# Side-chain substitutions in a minibinder against a SUKH-3 immunity protein

The target was the SUKH-3 immunity protein from *Aureliella helgolandensis*.

Target sequence: MLKDLILSLHSNIKSGEMSREIADFLTEKGVPAWLQEELVQAYTVQPVALGPFEFSSVAELIYHNTGEPYGVFCDSGYLNLAYGPSGDHIATELATGMMFIVNHDEFWEYYSESGVTHPPDVRTRMINPNLDFNAFWLRAALEPDFPCDAYEAEEIWPRYMQETDGTIP

Starting binder sequence: SEEEEAEFRRRIAEAVAATGEEVKYEIDFDRKVVRLEVEGFEVALKYKSGDLTSDAVKDKVIWAIRIVALVRRQ

Predicted complex (target, then binder):
């Protein structure tokens, strides 16, 4: 799906090379086969625009999912695939294939205060469109007013933890 | 106006027909949105008041339907 969408929007974009090193990275991080197949076909030599977001190139994939703090995505069961103009990240939940918009300001504030990288803590900084991988990217690419950051997104979609009774204070 | 809205409906109907795809659609004039359903996938195309009298939304509708149809058949 994703490759055909990219080629429909960017007819002269060159495919990135999915080396063994990148394939091993995805396998090591527990990326499911369906997503590895999408990424193998879809990644390009350079970042590409998908609606308001910049979809990561092959070279950027590892960078955006390793080190501090980005490594916390994979440790928490997410893969960061893209980013918006405000610096918010677009992540796929590996267990479900559901898409999330990460409020990077709140994430950095939390990370700076605690240094904690637990899955529940990461999730509290996410906006949940309730869209799977295909629906998210098709709507992002085709809808002119698709939210470009967490600020716009939370006007219309809930946070992951929007109505808890203080389970996470 | 009613005349502008009627003309807009005709343009959208022409756009849908031109693709040859089976599309369900709805125009929400209050929210300025054309809602499309193509092969079970929904897309909402927001437009501006000035677009009622131009082909801009018609072209966007054709474009969106063709992309969804192409991608969904893969």
């Amino acid at each position: 799906m994703l490759k055909d969408l990219i080629l429909s929007l960017h007819s002269n974009i060159k495919s990135g090379e999915m080396s063994r090193e990148i394939a091993d990275f995805l396998t090591e991080k527990g990326v499911p086969a369906w997503l590895q197949e999408e990424l193998v076909q879809a990644y390009t030599v350079q970042p590409v625009a998908l609606g308001p977001f910049e979809f990561s190139s092959v070279a950027e994939l590892i960078y955006h999912n390793t080190g501090e703090p980005y490594g916390v995505f994979c440790d928490s069961g997410y893969l960061n695939l893209a980013y918006g103009p405000s610096g918010d990240h677009i992540a796929t939940e590996l267990a479900t294939g559901m898409m999330f918009i990460v409020n990077h300001d709140e994430f950095w504030e939390y990370y700076s205060e605690s240094g904690v990288t637990h899955p529940p803590d990461v999730r509290t900084r996410m906006i949940n469109p309730n869209l799977d991988f295909n629906a998210f990217w098709l709507r992002a690419a085709l809808e002119p007013d698709f939210p470009c950051d967490a600020y716009e997104a939370e006007e219309i979609w809930p946070r992951y933890m929007q109505e808890t009774d203080g389970t996470i204070p | 106006s009613e005349e502008e809205e009627a003309e807009f409906r005709r343009r959208i109907a022409e756009a849908v027909a031109a693709t040859g795809e089976e599309v369900k659609y709805e125009i929400d004039f209050d929210r300025k949105v054309v809602r499309l359903e193509v092969e079970g996938f929904e897309v909402a195309l927001k437009y501006k008041s000035g677009d009622l009298t131009s082909d801009a939304v018609k072209d966007k509708v054709i474009w969106a339907i063709r992309i969804v149809a192409l991608v969904r058949r893969q």

Nothing here was measured: every structure and every effect on binding is a computational prediction.

## Variant 1: L45W

Leu45, on the binder's third strand, only grazed the target's Leu142 and Pro144. Under L45W, predicted affinity fell sharply, and the starting sequence remained the working design. The variant could not be placed reliably on the target, perhaps because this site had no room for tryptophan's large ring.

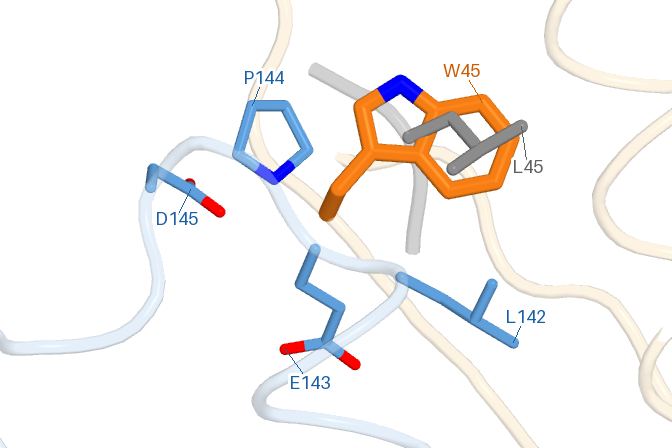
L45W beside target Leu142, Glu143, Pro144 and Asp145, with the old side chain in gray, the new one in orange and target residues in blue. Here and below, any dashes link polar atoms that lie close in one sampled model; the discussion ignores those that don't recur across predictions.

## Variant 2: L45V, K60D and Q74R

Binder Leu45 and Lys60, the latter on the second helix, both brushed target Pro144, while the binder's terminal Gln74 rested against target Asp4. Relative to the working design, modelled binding deteriorated greatly with L45V, K60D and Q74R, and none was kept. No dependable binding arrangement emerged, and the loss could not be assigned to any single substitution.

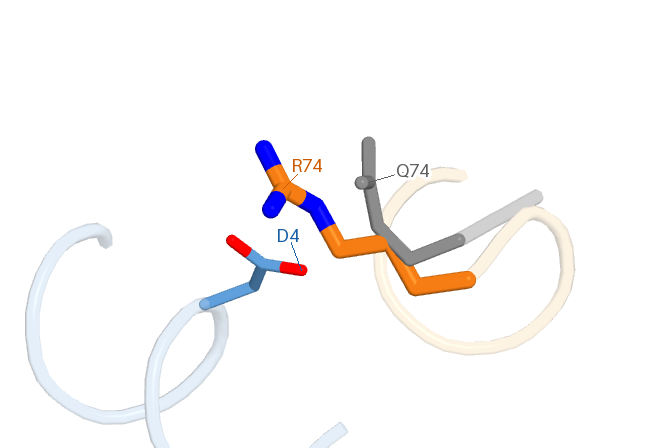
Q74R near target Asp4, with the variant laid onto the earlier design's pose.

## Variant 3: A44E

Ala44, on the binder's third strand, hydrogen-bonded through its backbone to target Glu143. Introducing A44E lowered predicted affinity steeply, so alanine stayed. The binder's position became uncertain. A plausible reason is that the new carboxylate was repelled by Glu143 and nearby acidic target residues.

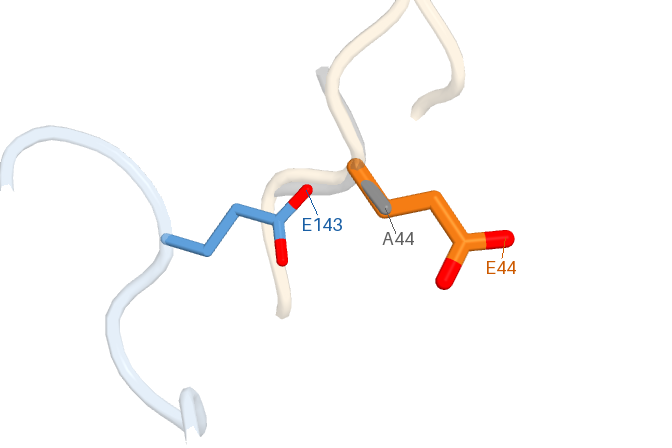
A44E near target Glu143, with the variant superimposed on the earlier pose.

## Variant 4: F41I, E42K and L45R

Along the same binder strand, Phe41 lay against target Ala135, Leu138 and Arg139. Binder Glu42 skimmed target Arg139 and Glu143, as Leu45 did target Leu142 and Pro144. Together, F41I, E42K and L45R were predicted to impair binding severely, and they were dropped. The complex had no well-defined arrangement. Losing an aromatic ring or putting a charge in place of leucine could have contributed, but these effects were not separated.

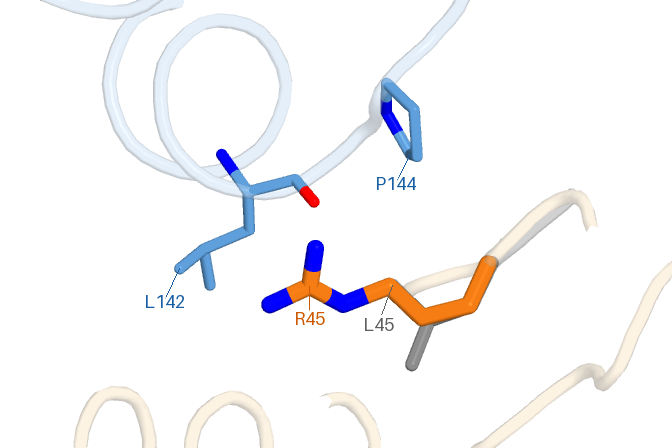
L45R near target Leu142 and Pro144, with the variant laid onto the earlier pose.

## Variant 5: V43A

The binder's Val43, also on the third strand, sat against target Leu142. In terms of predicted binding, the V43A variant was badly impaired, and the working design was unchanged. No reliable complex was obtained. Alanine's lone methyl group probably left too little nonpolar surface to cover the target leucine.

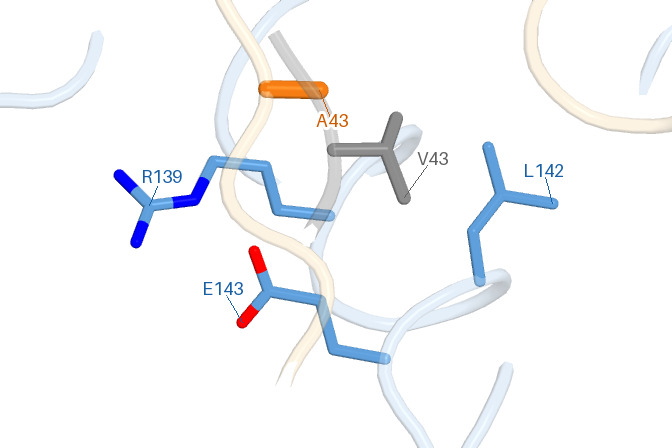
V43A with target Arg139, Leu142 and Glu143.

## Variant 6: V71S

Val71, on the binder's second helix, nestled among target Met1, Asp4, Leu5 and Leu138. Under V71S, computed affinity dropped far, so valine was retained. The variant lacked a clear placement, consistent with a small polar side chain being a poor match for this largely hydrophobic patch.

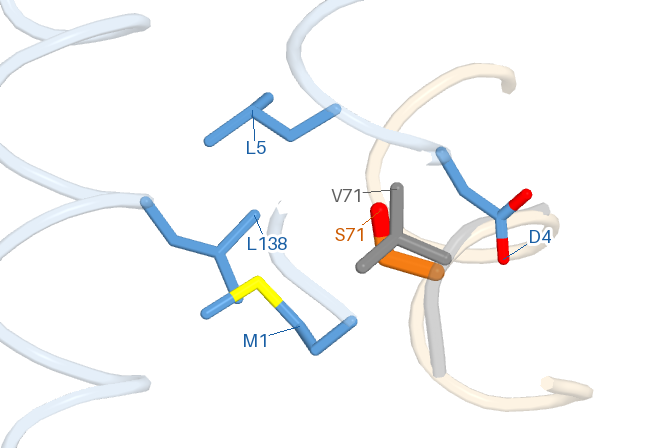
V71S among target Met1, Asp4, Leu5 and Leu138, with the variant superimposed on the earlier pose.

## Variant 7: F41K

F41K replaced the binder ring that covered target Ala135, Leu138 and Arg139. Compared with the working design, predicted binding deteriorated markedly, and the substitution was discarded. Where the variant would sit was unresolved. Lysine probably gave up a broad nonpolar contact while bringing positive charge close to the target arginine.

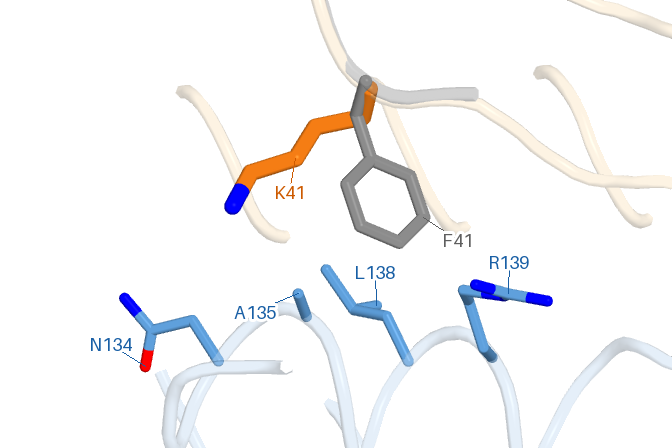
F41K near target Asn134, Ala135, Leu138 and Arg139, with the variant laid onto the earlier pose.

## Variant 8: V43L

Binder Val43 had target Leu142 as its packing partner. Introducing V43L raised predicted affinity greatly, and this variant became the working design. Leu43 kept that contact and also reached target Arg139 and Glu143. Taken with the alanine result, this suggests that a longer hydrophobic side chain filled space that valine had left open.

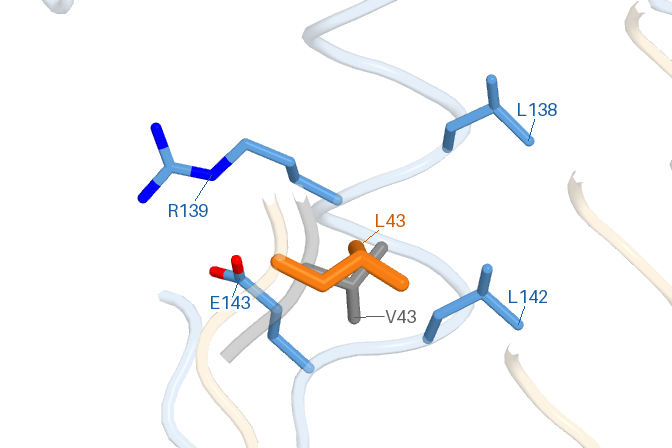
V43L with target Leu138, Arg139, Leu142 and Glu143.

## Variant 9: E42R

Binder Glu42 made only glancing contact with target Arg139 and Glu143. E42R was predicted to improve binding and joined V43L in the working design.

Arg42 hydrogen-bonded to the backbone of Gly166 and lay against Ile168, both in the target's C-terminal tail. Elsewhere, binder Glu26 met target Pro169, while binder Arg31 touched target Glu163 and binder Arg35 bonded to that residue's backbone. Binder Lys46 lost contact with target Asp145, as did binder Val71 with target Leu138. A long, positive side chain probably helped draw in the acidic tail, outweighing those losses.

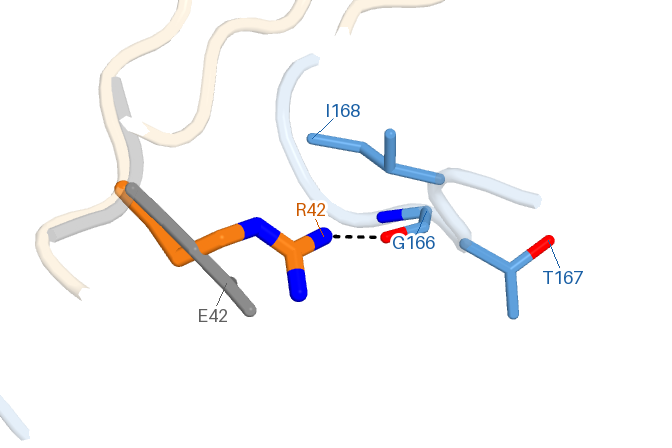
E42R with target Gly166, Thr167 and Ile168, with the old binder laid onto the new pose.

## Variant 10: R31E

Arg31, in a binder loop, leaned on target Glu163. In modelled binding, the R31E variant was impaired, so arginine stayed. Glu31 had no lasting target contact. Binder Glu26 lost target Pro169, and binder Arg35 lost its bonds to the backbone of target Glu163 and Thr164, although binder Lys46 regained target Asp145. The charge reversal likely pushed the acidic tail away.

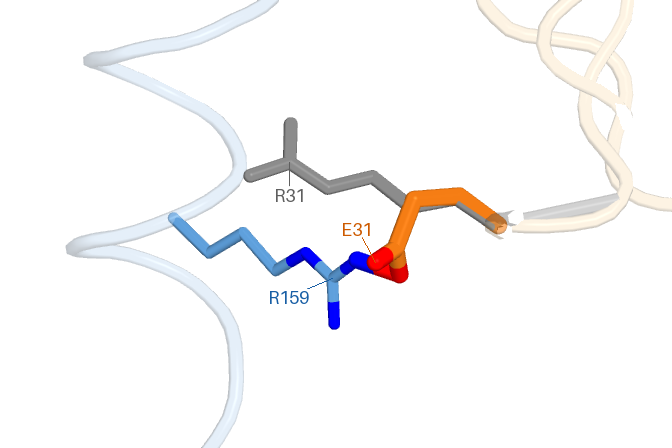
R31E with target Arg159, with the old binder superimposed on the new pose.

## Variant 11: A44L

Binder Ala44 now touched target Thr164 as well as making its backbone bond to target Glu143. Under A44L, predicted affinity went down, and the substitution was not kept.

Leu44 preserved those contacts and added target Glu163. Binder Arg42 gained a bond to the backbone of target Thr164, and binder Lys46 met target Asp145, but binder Arg35 lost its hold on target Thr164 and Asp165. The extra bulk may have shifted the tail, which would fit alanine being preferred over both leucine and glutamate.

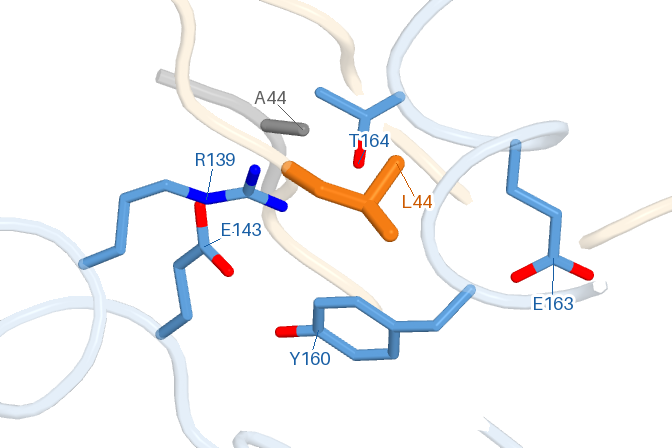
A44L with target Arg139, Glu143, Tyr160, Glu163 and Thr164.

## Variant 12: E37K, L43F and I67F

Glu37, on the binder's second strand, grazed target Ile168. Binder Leu43 contacted target Arg139 and Leu142, and Ile67, on the binder's second helix, contacted target Ser8 and Leu142. With E37K, L43F and I67F, computed binding deteriorated sharply relative to the working design, and all were set aside.

Lys37 engaged target Ile168 and the backbone of Pro169, and Phe67 added target Leu5, but Phe43 lost target Arg139. Contacts along the target's tail were also reshuffled. The new rings may have crowded the area around target Leu142, though no substitution was tested alone.

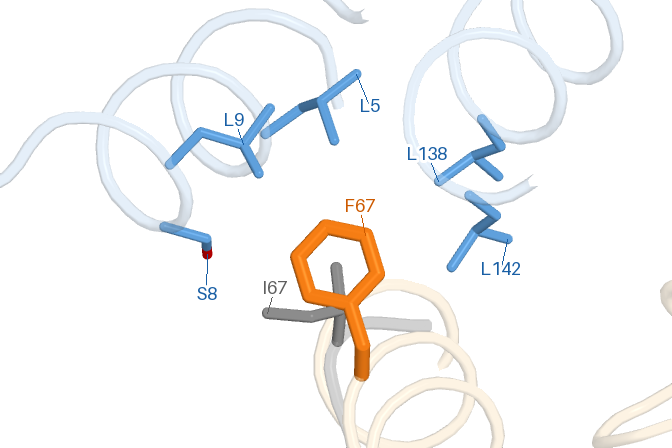
I67F with target Leu5, Ser8, Leu9, Leu138 and Leu142.

## Variant 13: I27V, K60R and R72L

Ile27, on the binder's first strand, had no consistent target contact. On its second helix, Lys60 brushed target Pro144 and Arg72 brushed target Asn134. Introducing I27V, K60R and R72L raised predicted affinity, and all three entered the working design.

Arg60 hydrogen-bonded to the backbone of target Leu142 and settled against Pro144. Leu72 lightly touched target Leu138, while Val27 still had no steady partner. Arginine's reach and hydrogen-bonding capacity offer the most visible explanation, but the gain could only be credited to the set.

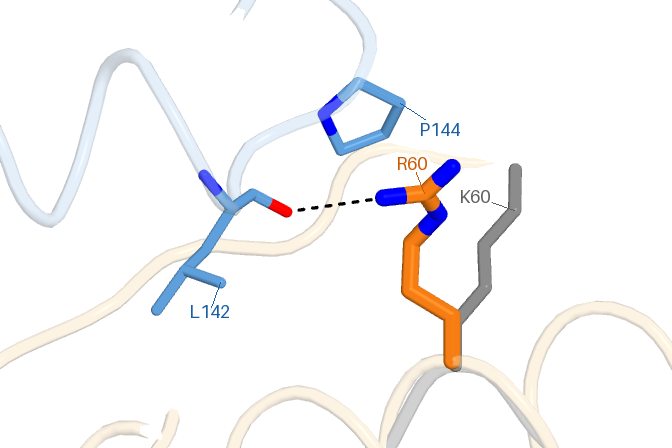
K60R with target Leu142 and Pro144.

## Variant 14: Y47F

Tyr47, in a binder loop, made no sustained contact with the target. Y47F was predicted to impair binding heavily, so tyrosine was retained.

Phe47 likewise had no steady target partner. Binder Arg35 lost bonds to the backbone of target Thr164 and Asp165, and binder Leu43 lost target Arg139, while binder Leu72 settled onto target Leu138. The contacts at position 47 did not explain the result; the hydroxyl may have supported the binder's own structure.

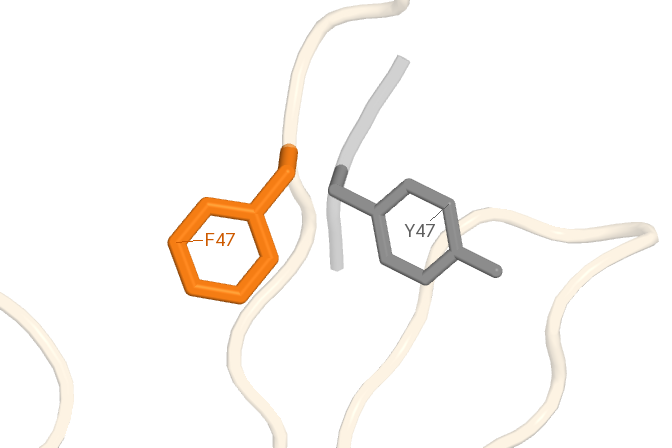
Y47F, with no target residue close enough to be drawn.

## Variant 15: K46A

Lys46, on the binder's third strand, now lay against target Tyr160 and Thr164 and formed a salt bridge with target Glu163. As for predicted binding, the K46A variant was impaired and was not carried forward. Ala46 touched target Asp145 instead, and binder Leu43 regained target Glu143, but binder Arg35 let go of target Thr164 and Asp165. Removing lysine's charge and length probably loosened the tail.

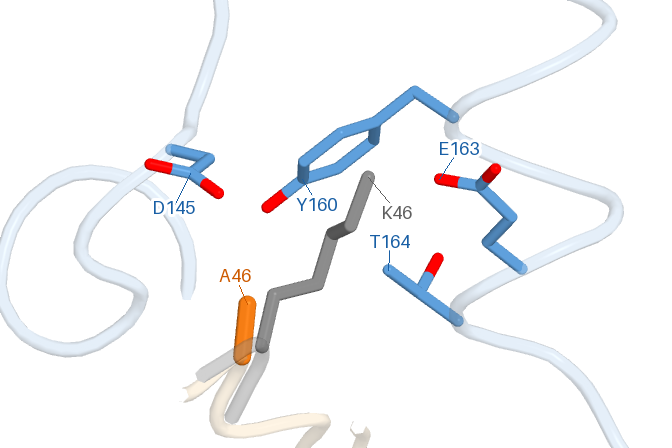
K46A with target Asp145, Tyr160, Glu163 and Thr164.

## The final design: I27V, E42R, V43L, K60R and R72L

The best design overall was variant 13. Its predicted binding was far better than that of the starting design, and its interface was modelled with confidence.

Final binder sequence: SEEEEAEFRRRIAEAVAATGEEVKYEVDFDRKVVRLEVEGFRLALKYKSGDLTSDAVKDRVIWAIRIVALVLRQ

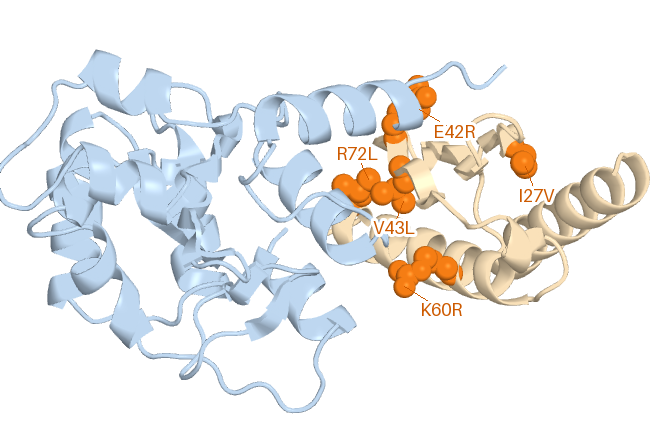
The whole final complex, with the target in pale blue, the binder in pale orange and the side chains that differ from the start as orange spheres.

## What the predictions favored for this target

The predictions favored a closely fitted hydrophobic surface over the target's Leu5, Leu9, Leu138 and Leu142. The binder supplied it with aromatic Phe41 and Trp63 and aliphatic Leu43, Ile67 and Val71. Leucine at position 43 gave the clearest single gain.

Beside this patch, they favored a small alanine at binder position 44, bonded through its backbone to target Glu143, and leucine at position 45. Binder Arg60 added a bond to the target backbone, though its benefit was not isolated. The target's acidic tail was best matched by long, positive side chains: binder Arg31 and Lys46 met target Glu163, while binder Arg35 and Arg42 bonded to the tail's backbone.

The predictions argued against lysine at binder position 41, serine at 71, alanine at 43, tryptophan at 45, and glutamate or leucine at 44. They also disfavored losing the positive charge at 31 or 46, or the hydroxyl of Tyr47, which mattered even without a steady target contact.